# Side-chain changes in an antibody Fv modelled against an ArsR-type protein

## The starting design

The starting design was an antibody Fv that sat, mainly through its heavy-chain loops, against a largely helical surface of a bacterial HTH arsR-type domain-containing protein. All structures and effects on binding described here were computed, and none was measured.

Target sequence: MPPRTYHHPDTDEIAIPRVLFALSEPLRLNMVRMLAEQGETDSIDLGPELPRSTLTHHTSLLRESGVVFVRAEGRKCMIRLREDDLEARFPGLLGTVLTGYESAADDRGEADA

Starting design: VH: QVQLQQSGPRLVRPSQTLSLTCAISGDSIDISLYAWSWIRQSPSRGLEWLGRTSPFRSGRNDYAVSVKSRITVNPDTSRNQFTLQLNSVTPEDTALYYCARIRKSVNIIDIWGQGTLVTVSS VL: QSALTQPASVSGSPGQSITISCTGTSSDIGGNNYVSWYQQHPDKAPKVLLYEVSTRPSGVSSRFSGSKSGNTASLTISGLQAEDQADYHCSSVDSSGRFVFGGGTKLTVL

Predicted starting complex, target first:
């Protein structure tokens, strides 16, 4: 059952320590990478092998930091990046973080596909 | 602030290759959030998306069906620029050409170059 | 080509509301919410006015609103002003991720 509404910080409430904490976990970085590649996504598709409580924990951290926006769509929990807000607050941050993460993500001999 | 600066010839003869360059300042071409695109505009066809490159990692290029046999969009990460090559041009390719940035997550063209009017004639 | 269909021109007087339509197919406008509108003044590049059907970027007046129904998207400009005189382009994305544009609409403000 999706919640009726989700609380999101206003753009001017987005703070760098909370954003950095939200992005400190490889699992959450991969969720953000997926959102950057494919846009708004059903939360279950961001972590299909995760227990539901674990998925909710991570998506809540991303939401409360201001990195993502979450909305209910029927039974689905739809998640998208707050790219404009992050860029307004911290120009270049998201791009730099994701580029660094993706360069190292498949670290089997450092090959990129 | 991110800006796109275009360069290239304004007159091209039929059957030749149209080549344009787009230099990016204020950001890196190799940022996973963005793709880089060419779009042209003419009175008869309006705006026409031609293709894009997403150079991060292994890169991906997508081209409009109408030009896919003749077009190449190449990134040059060392120079922070990307190019358009359109082969075998005809007068139908006369248009105002724009380079542009796509924000992938929402599929918008959020930054445009200044435009280059290219005339194809003998 | 899968050009989207827009009226060639519309006109209105200051203070009026006008609506510009954009009709596509079930593979583009009807198939997703990646409907965008661009405003283009003479001799200028286009500029994002709306995206995802109805979302306004920061700095775009609330006089601009968007909607869609079936295969038709609409841009509404309320409280028409002289500075709104421009060309307006709709765009969508097909199922392969390719951009498609309408033919453009010239708005004249009396």
């Amino acid at each position: 059952m999706p919640p009726r509404t989700y609380h999101h910080p206003d753009t001017d409430e987005i703070a760098i320590p909370r954003v950095l904490f939200a992005l400190s976990e490889p699992l959450r970085l991969n969720m953000v990478r997926m959102l950057a590649e494919q846009g708004e996504t059903d939360s279950i598709d961001l972590g299909p092998e995760l227990p539901r409580s674990t998925l909710t924990h991570h998506t809540s951290l991303l939401r409360e930091s201001g990195v993502v926006f979450v909305r209910a769509e029927g039974r689905k929990c739809m998640i998208r990046l707050r790219e404009d807000d992050l860029e307004a607050r911290f120009p270049g941050l998201l791009g730099t973080v994701l580029t660094g993460y993706e360069s190292a993500a498949d670290d089997r001999g450092e090959a990129d596909a | 602030q991110v800006q796109l600066q275009q360069s290239g010839p304004r007159l091209v003869r039929p059957s030749q290759t149209l080549s344009l360059t787009c230099a990016i300042s204020g950001d890196s071409i190799d940022i996973s959030l963005y793709a880089w695109s060419w779009i042209r505009q003419s009175p008869s066809r309006g705006l026409e998306w031609l293709g894009r490159t997403s150079p991060f990692r292994s890169g991906r290029n997508d081209y409009a069906v109408s030009v896919k046999s003749r077009i190449t969009v190449n990134p040059d990460t060392s120079r922070n620029q990307f190019t358009l090559q359109l082969n075998s041009v005809t007068p139908e390719d006369t248009a105002l050409y724009y380079c542009a940035r796509i924000r992938k997550s929402v599929n918008i063209i959020d930054i445009w170059g200044q435009g280059t009017l290219v005339t194809v004639s003998s | 080509q899968s050009a989207l269909t827009q009226p060639a021109s519309v006109s209105g007087s200051p203070g009026q509301s006008i609506t510009i339509s954009c009709t596509g197919t079930s593979s583009d406008i009807g198939g997703n919410n990646y409907v965008s509108w661009y405003q283009q003044h003479p001799d200028k590049a286009p500029k994002v006015l709306l995206y995802e059907v109805s979302t306004r970027p920061s700095g775009v007046s609330s006089r601009f609103s968007g909607s869609k129904s079936g295969n038709t998207a609409s841009l509404t400009i309320s409280g028409l002003q002289a500075e709104d005189q421009a060309d307006y382009h709709c765009s969508s994305v097909d199922s392969s991720g390719r951009f498609v544009f309408g033919g453009g609409t010239k708005l004249t403000v009396l």

Residues were numbered sequentially along each chain, without an antibody numbering scheme. In CDR-H1, heavy-chain Ile31, Ser32 and Leu33 lay along the helical stretch bearing target Leu94, Gly95 and Glu102. In CDR-H2, heavy-chain Phe56 rested on target Thr99 and Glu102, while its neighbor Arg57 formed a salt bridge with target Asp106. In CDR-H3, heavy-chain Arg103, Lys104 and Ser105 met the target's acidic Glu37, Glu83 and Asp84. Light-chain Tyr51 also reached that aspartate.

## Heavy-chain K104L

Leucine replaced heavy-chain Lys104, which had formed a salt bridge with target Glu37. The change was computed to be unfavorable, and lysine was retained. The mutant could not be placed reliably on the target, so its contacts were unknown. Leucine is hydrophobic and uncharged, and it probably left the glutamate without a partner.

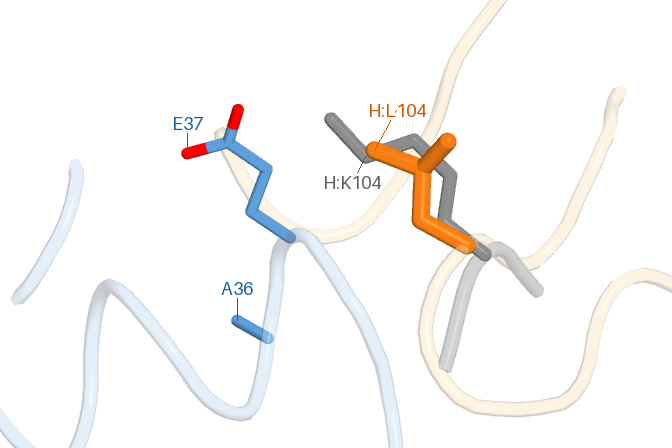
Heavy-chain K104L beside target Ala36 and Glu37, with the old side chain in gray, the new one in orange and target residues in blue. Each close-up shows one of several predicted models, with close polar atoms joined by dashes; the text follows the consensus of the predictions, so the two can differ.

## Heavy-chain F56Y and K104H

This mutant altered heavy-chain Phe56, which lay against target Thr99 and Glu102, together with heavy-chain Lys104, the partner of target Glu37. The pair was computed to be strongly unfavorable and was set aside. No dependable arrangement of the complex emerged. Histidine, shorter than lysine and mostly neutral, may have failed to sustain the salt bridge, but its effect could not be separated from that of tyrosine's added hydroxyl.

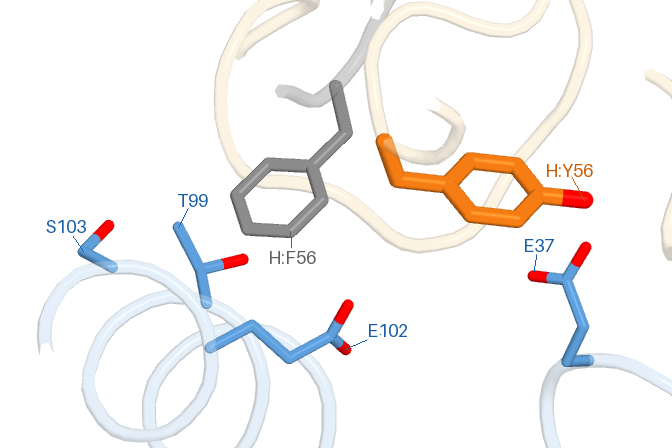
Heavy-chain F56Y, superimposed on the earlier design's pose, with target Glu37, Thr99, Glu102 and Ser103.

## Light-chain Y51H

Light-chain Tyr51, a framework residue hydrogen-bonded to target Asp84, was changed to histidine. The computed effect was essentially neutral, and the starting design remained the best so far. Histidine made no persistent contact with the target. The lost hydrogen bond therefore seemed dispensable, perhaps because heavy-chain Arg103 already engaged the same aspartate.

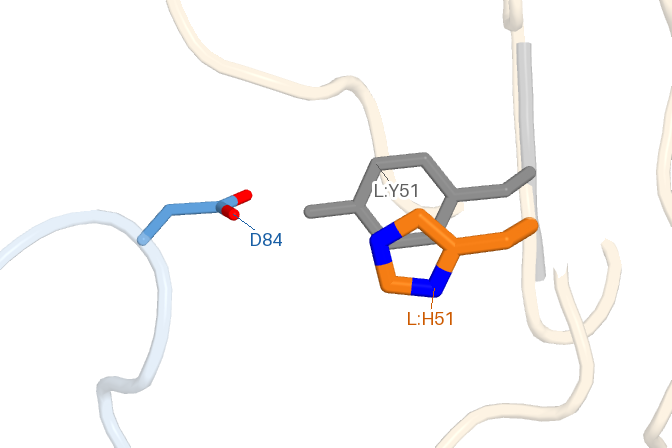
Light-chain Y51H with target Asp84.

## Heavy-chain L33Q and S105K

Glutamine replaced heavy-chain Leu33, which touched target Leu94 and Gly95, and lysine replaced heavy-chain Ser105, which hydrogen-bonded to target Glu83. Together they were computed to be highly unfavorable, and neither was kept. The mutant's position on the target was uncertain. A polar amide may have suited the nonpolar patch poorly, or lysine may have been too long for the serine's site despite its complementary charge.

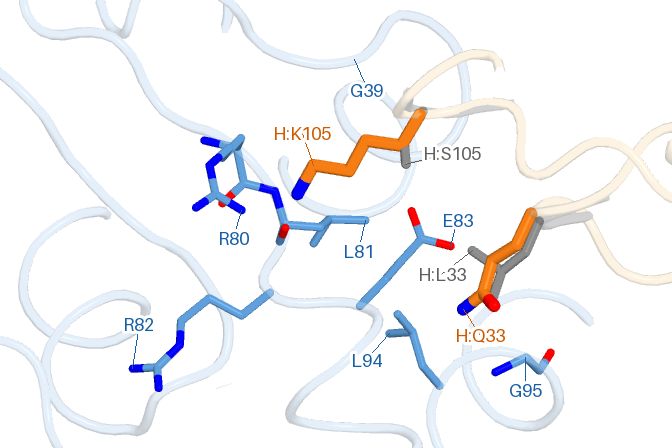
Heavy-chain S105K and L33Q, overlaid on the earlier design's pose, with target Gly39, Arg80 to Glu83, Leu94 and Gly95.

## Heavy-chain S105D

Heavy-chain Ser105, the hydrogen-bond partner of target Glu83, was next changed on its own to aspartate. This was computed to be strongly unfavorable, so serine stayed. Although the modelling gave no trustworthy complex, the chemistry suggested a cause: a hydroxyl able to donate a hydrogen bond had become a carboxylate likely to repel the glutamate.

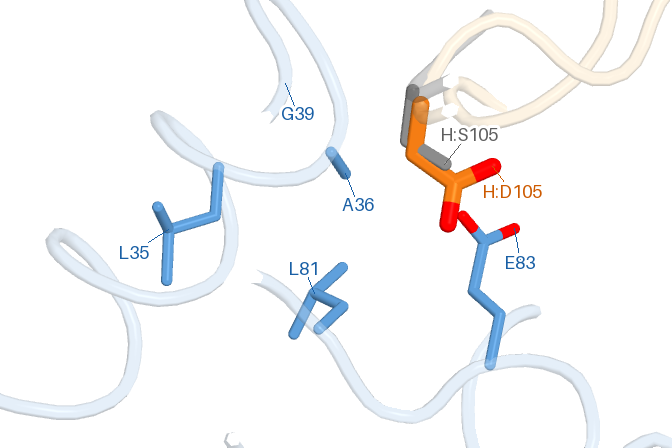
Heavy-chain S105D, placed on the earlier design's pose, among target Leu35, Ala36, Gly39, Leu81 and Glu83.

## Heavy-chain I31L

Heavy-chain Ile31, which rested against target Gly95, was exchanged for its isomer leucine. The exchange was computed to be very unfavorable and was dropped. With no reliable placement of the mutant, contacts could not explain so large an effect. One possibility was that the close approach allowed by a helical glycine depended on exactly where the side chain branched.

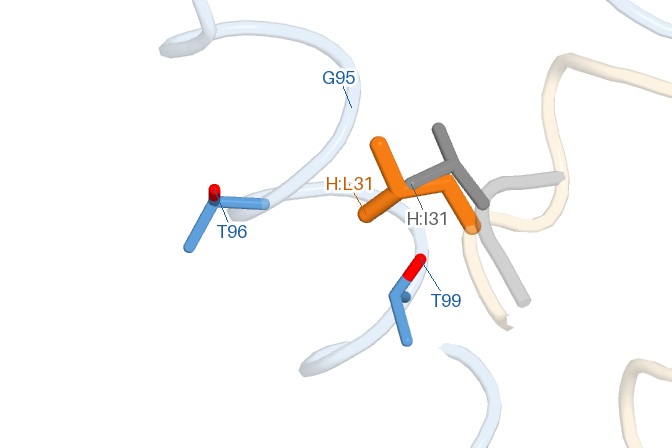
Heavy-chain I31L near target Gly95, Thr96 and Thr99.

## Heavy-chain S32P

Proline took the place of heavy-chain Ser32, which had hydrogen-bonded to target Glu102. The change was computed to be favorable, and this mutant became the best design so far. The proline ring lay against target Leu98, Thr99 and Glu102. Broader packing apparently outweighed the lost hydrogen bond, and proline's restricted backbone may also have steadied CDR-H1.

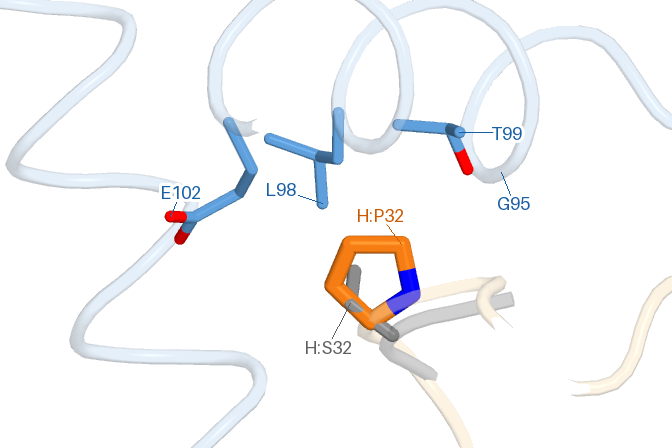
Heavy-chain S32P with target Gly95, Leu98, Thr99 and Glu102.

## Heavy-chain R103L

In the design carrying S32P, heavy-chain Arg103 leaned on target Glu83 and formed salt bridges with both it and Asp84. Its replacement by leucine was computed to be strongly unfavorable, and arginine was kept. The resulting complex was too uncertain to interpret, but a short hydrocarbon side chain presumably offered nothing to balance these adjacent negative charges.

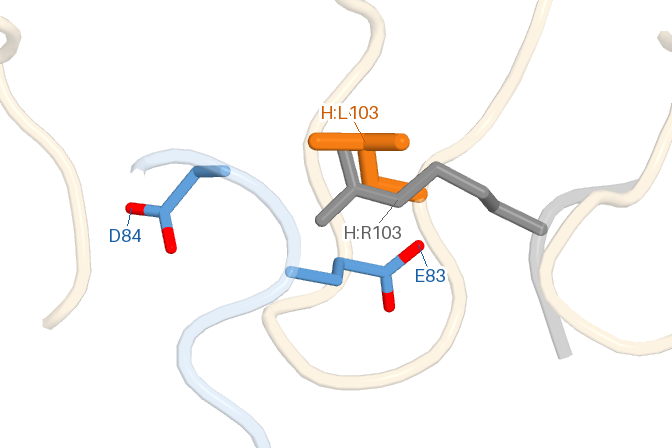
Heavy-chain R103L beside target Glu83 and Asp84.

## Light-chain Y34K and G97K

Lysines replaced light-chain Tyr34 in CDR-L1, which hydrogen-bonded to the backbone of target Gln38, and light-chain Gly97 in CDR-L3, which had no lasting target contact. The combination was computed to be favorable, and both changes joined S32P in the best design so far. Light-chain Lys34 did not engage the target consistently, whereas light-chain Lys97 formed a salt bridge with target Glu37. That charge pair was a plausible source of the gain, although neither change was examined alone.

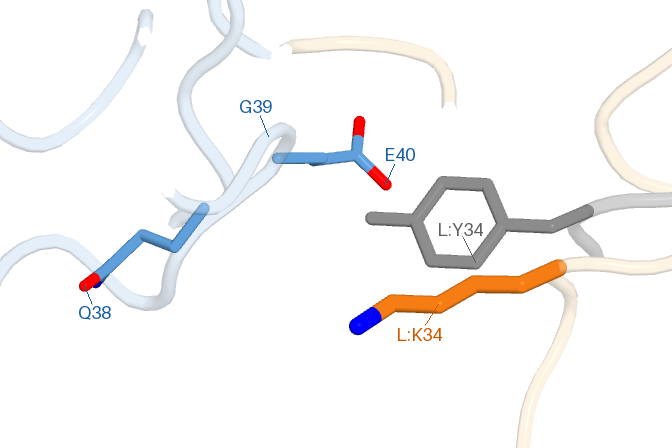
Light-chain Y34K with target Gln38, Gly39 and Glu40.

## Heavy-chain S105I

By this stage heavy-chain Ser105 sat against target Ala36, shared a backbone-to-backbone hydrogen bond with it and still bonded to target Glu83. Isoleucine here was computed to be highly unfavorable and was not adopted. No convincing binding geometry was obtained. The branched side chain lacked a hydroxyl and was probably too bulky for a place where the backbones came so close.

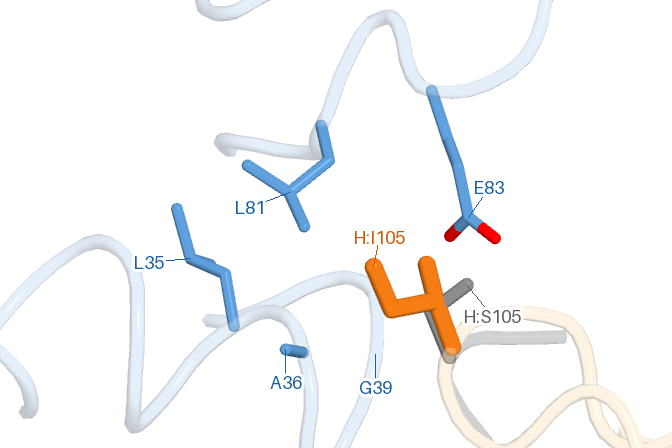
Heavy-chain S105I, superimposed on the earlier design's pose, with target Leu35, Ala36, Gly39, Leu81 and Glu83.

## Heavy-chain P32S and R103K

Heavy-chain Pro32, in contact with target Leu98, Thr99 and Glu102, was returned to serine, while heavy-chain Arg103, bridging target Glu83 and Asp84, became lysine. The mutant was computed to be unfavorable, leaving the best design so far unchanged. The serine touched target Glu102 and made a backbone hydrogen bond to Thr99, but no longer reached Leu98. The lysine kept the salt bridge with target Asp84 and merely rested against Glu83. Both losses may have mattered, though only the preference for proline had been seen in isolation.

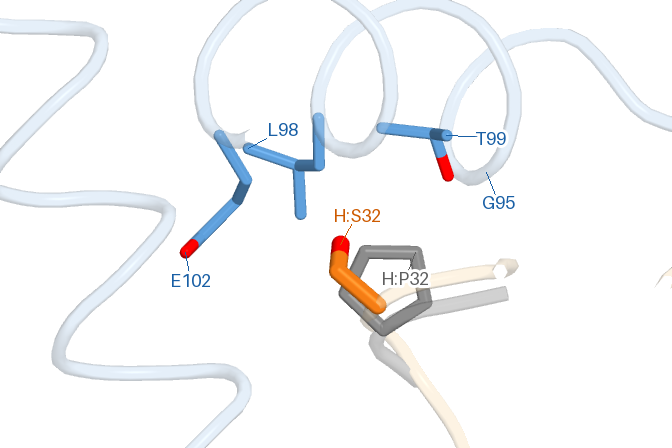
Heavy-chain P32S near target Gly95, Leu98, Thr99 and Glu102.

## Heavy-chain R103N

Asparagine was substituted for heavy-chain Arg103, the salt-bridge partner of target Glu83 and Asp84. Computed to be strongly unfavorable, the change was discarded. The Fv could not be positioned with confidence. Since a neutral amide fared poorly just as leucine had, the site appeared to need positive charge and reach, beyond polarity alone.

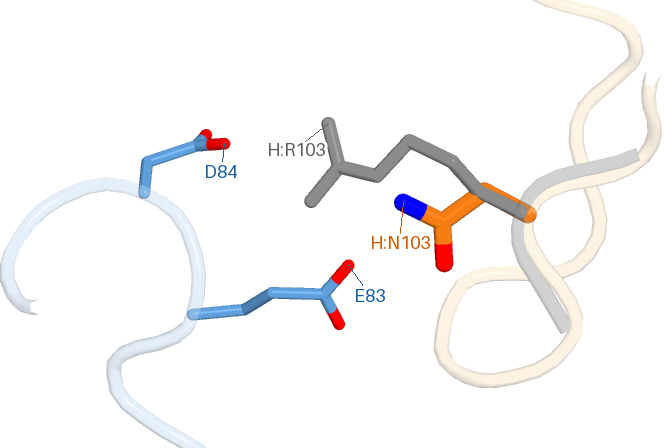
Heavy-chain R103N, overlaid on the earlier design's pose, with target Glu83 and Asp84.

## Heavy-chain S105N

Heavy-chain Ser105, which engaged target Ala36 and Glu83, was changed to asparagine. This mutant was computed to be unfavorable, and serine was again retained. Asparagine preserved the packing and backbone hydrogen bond with target Ala36 as well as the bond to Glu83, so the contacts did not account for the decline. The larger amide may have fitted less comfortably.

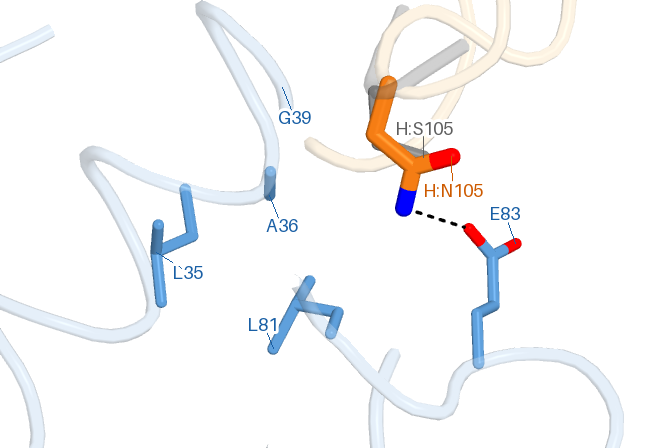
Heavy-chain S105N among target Leu35, Ala36, Gly39, Leu81 and Glu83.

## Heavy-chain F56T

Threonine replaced heavy-chain Phe56, which had lain against target Thr99 and Glu102. The change was computed to be favorable and was carried into the best design so far. Threonine gave up that packing and hydrogen-bonded to target Glu37 instead. A small hydroxyl-bearing residue probably suited these acidic surroundings better than a large aromatic ring.

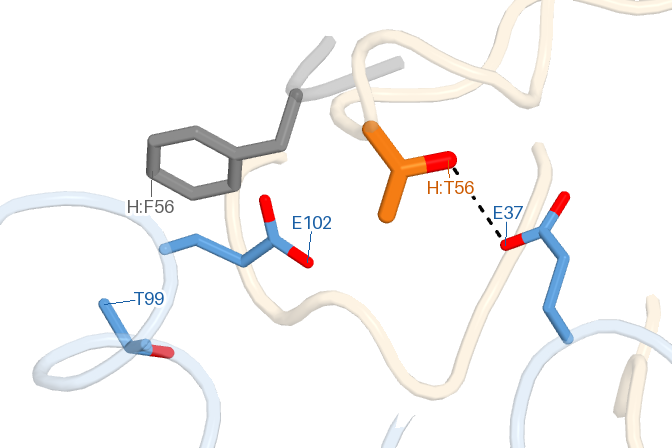
Heavy-chain F56T with target Glu37, Thr99 and Glu102.

## Heavy-chain P32W and T56L

Tryptophan replaced heavy-chain Pro32, seated on target Leu98, Thr99 and Glu102, and leucine replaced heavy-chain Thr56, bonded to target Glu37. The pair was computed to be very unfavorable, and neither change was kept. Tryptophan spread across target Arg33, Ala36, Glu37, Leu98 and Glu102, with a backbone hydrogen bond to Thr99, while leucine found no stable partner. Wider contact at one position thus did not ensure a better design. The cost could have come from tryptophan's bulk, the loss of proline's rigidity or the missing threonine hydrogen bond.

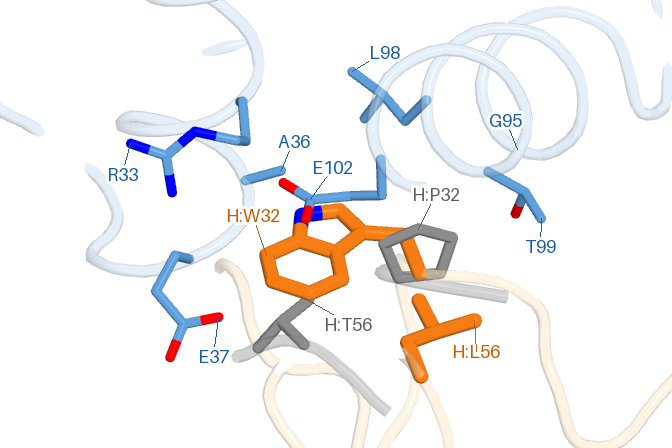
Heavy-chain P32W and T56L with target Arg33, Ala36, Glu37, Gly95, Leu98, Thr99 and Glu102.

## Heavy-chain S32P and F56T with light-chain Y34K and G97K

The best design overall combined these four changes. It was computed to be far more favorable than the start, and its interface was predicted with confidence.

Final design: VH: QVQLQQSGPRLVRPSQTLSLTCAISGDSIDIPLYAWSWIRQSPSRGLEWLGRTSPTRSGRNDYAVSVKSRITVNPDTSRNQFTLQLNSVTPEDTALYYCARIRKSVNIIDIWGQGTLVTVSS VL: QSALTQPASVSGSPGQSITISCTGTSSDIGGNNKVSWYQQHPDKAPKVLLYEVSTRPSGVSSRFSGSKSGNTASLTISGLQAEDQADYHCSSVDSSKRFVFGGGTKLTVL

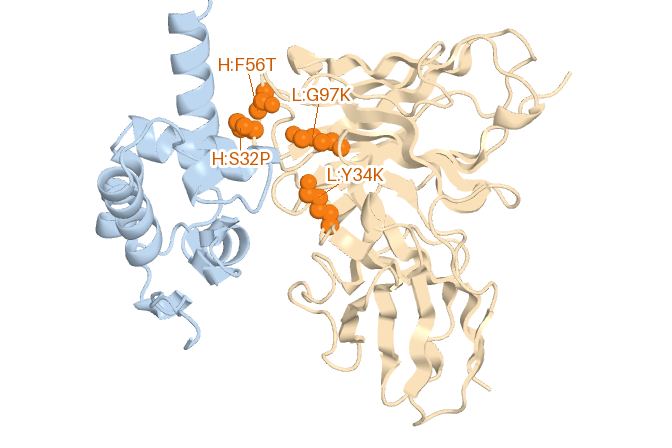
The whole final complex, with the target in pale blue, the binder in pale orange and the side chains that differ from the start as orange spheres.

The predictions favored a binder that met the target's acidic residues with long, positive side chains: heavy-chain Arg103 at target Glu83 and Asp84, and heavy-chain Lys104 at target Glu37. Heavy-chain Arg57 paired similarly with target Asp106 but was never varied. Light-chain Lys34 and Lys97 were favored as a pair, while light-chain position 51 tolerated histidine.

Small hydroxyl side chains were preferred at heavy-chain Ser105, beside target Ala36 and Glu83, and at heavy-chain Thr56, facing target Glu37. Along the target helix from Leu94 to Glu102, the predictions favored nonpolar heavy-chain Ile31, Pro32 and Leu33, although the isoleucine was not among the final contacts and the leucine was changed only in a double mutant. They argued against removing positive charge from CDR-H3, putting a larger or acidic residue at heavy-chain position 105, and assuming that a swap as modest as isoleucine to leucine would be harmless.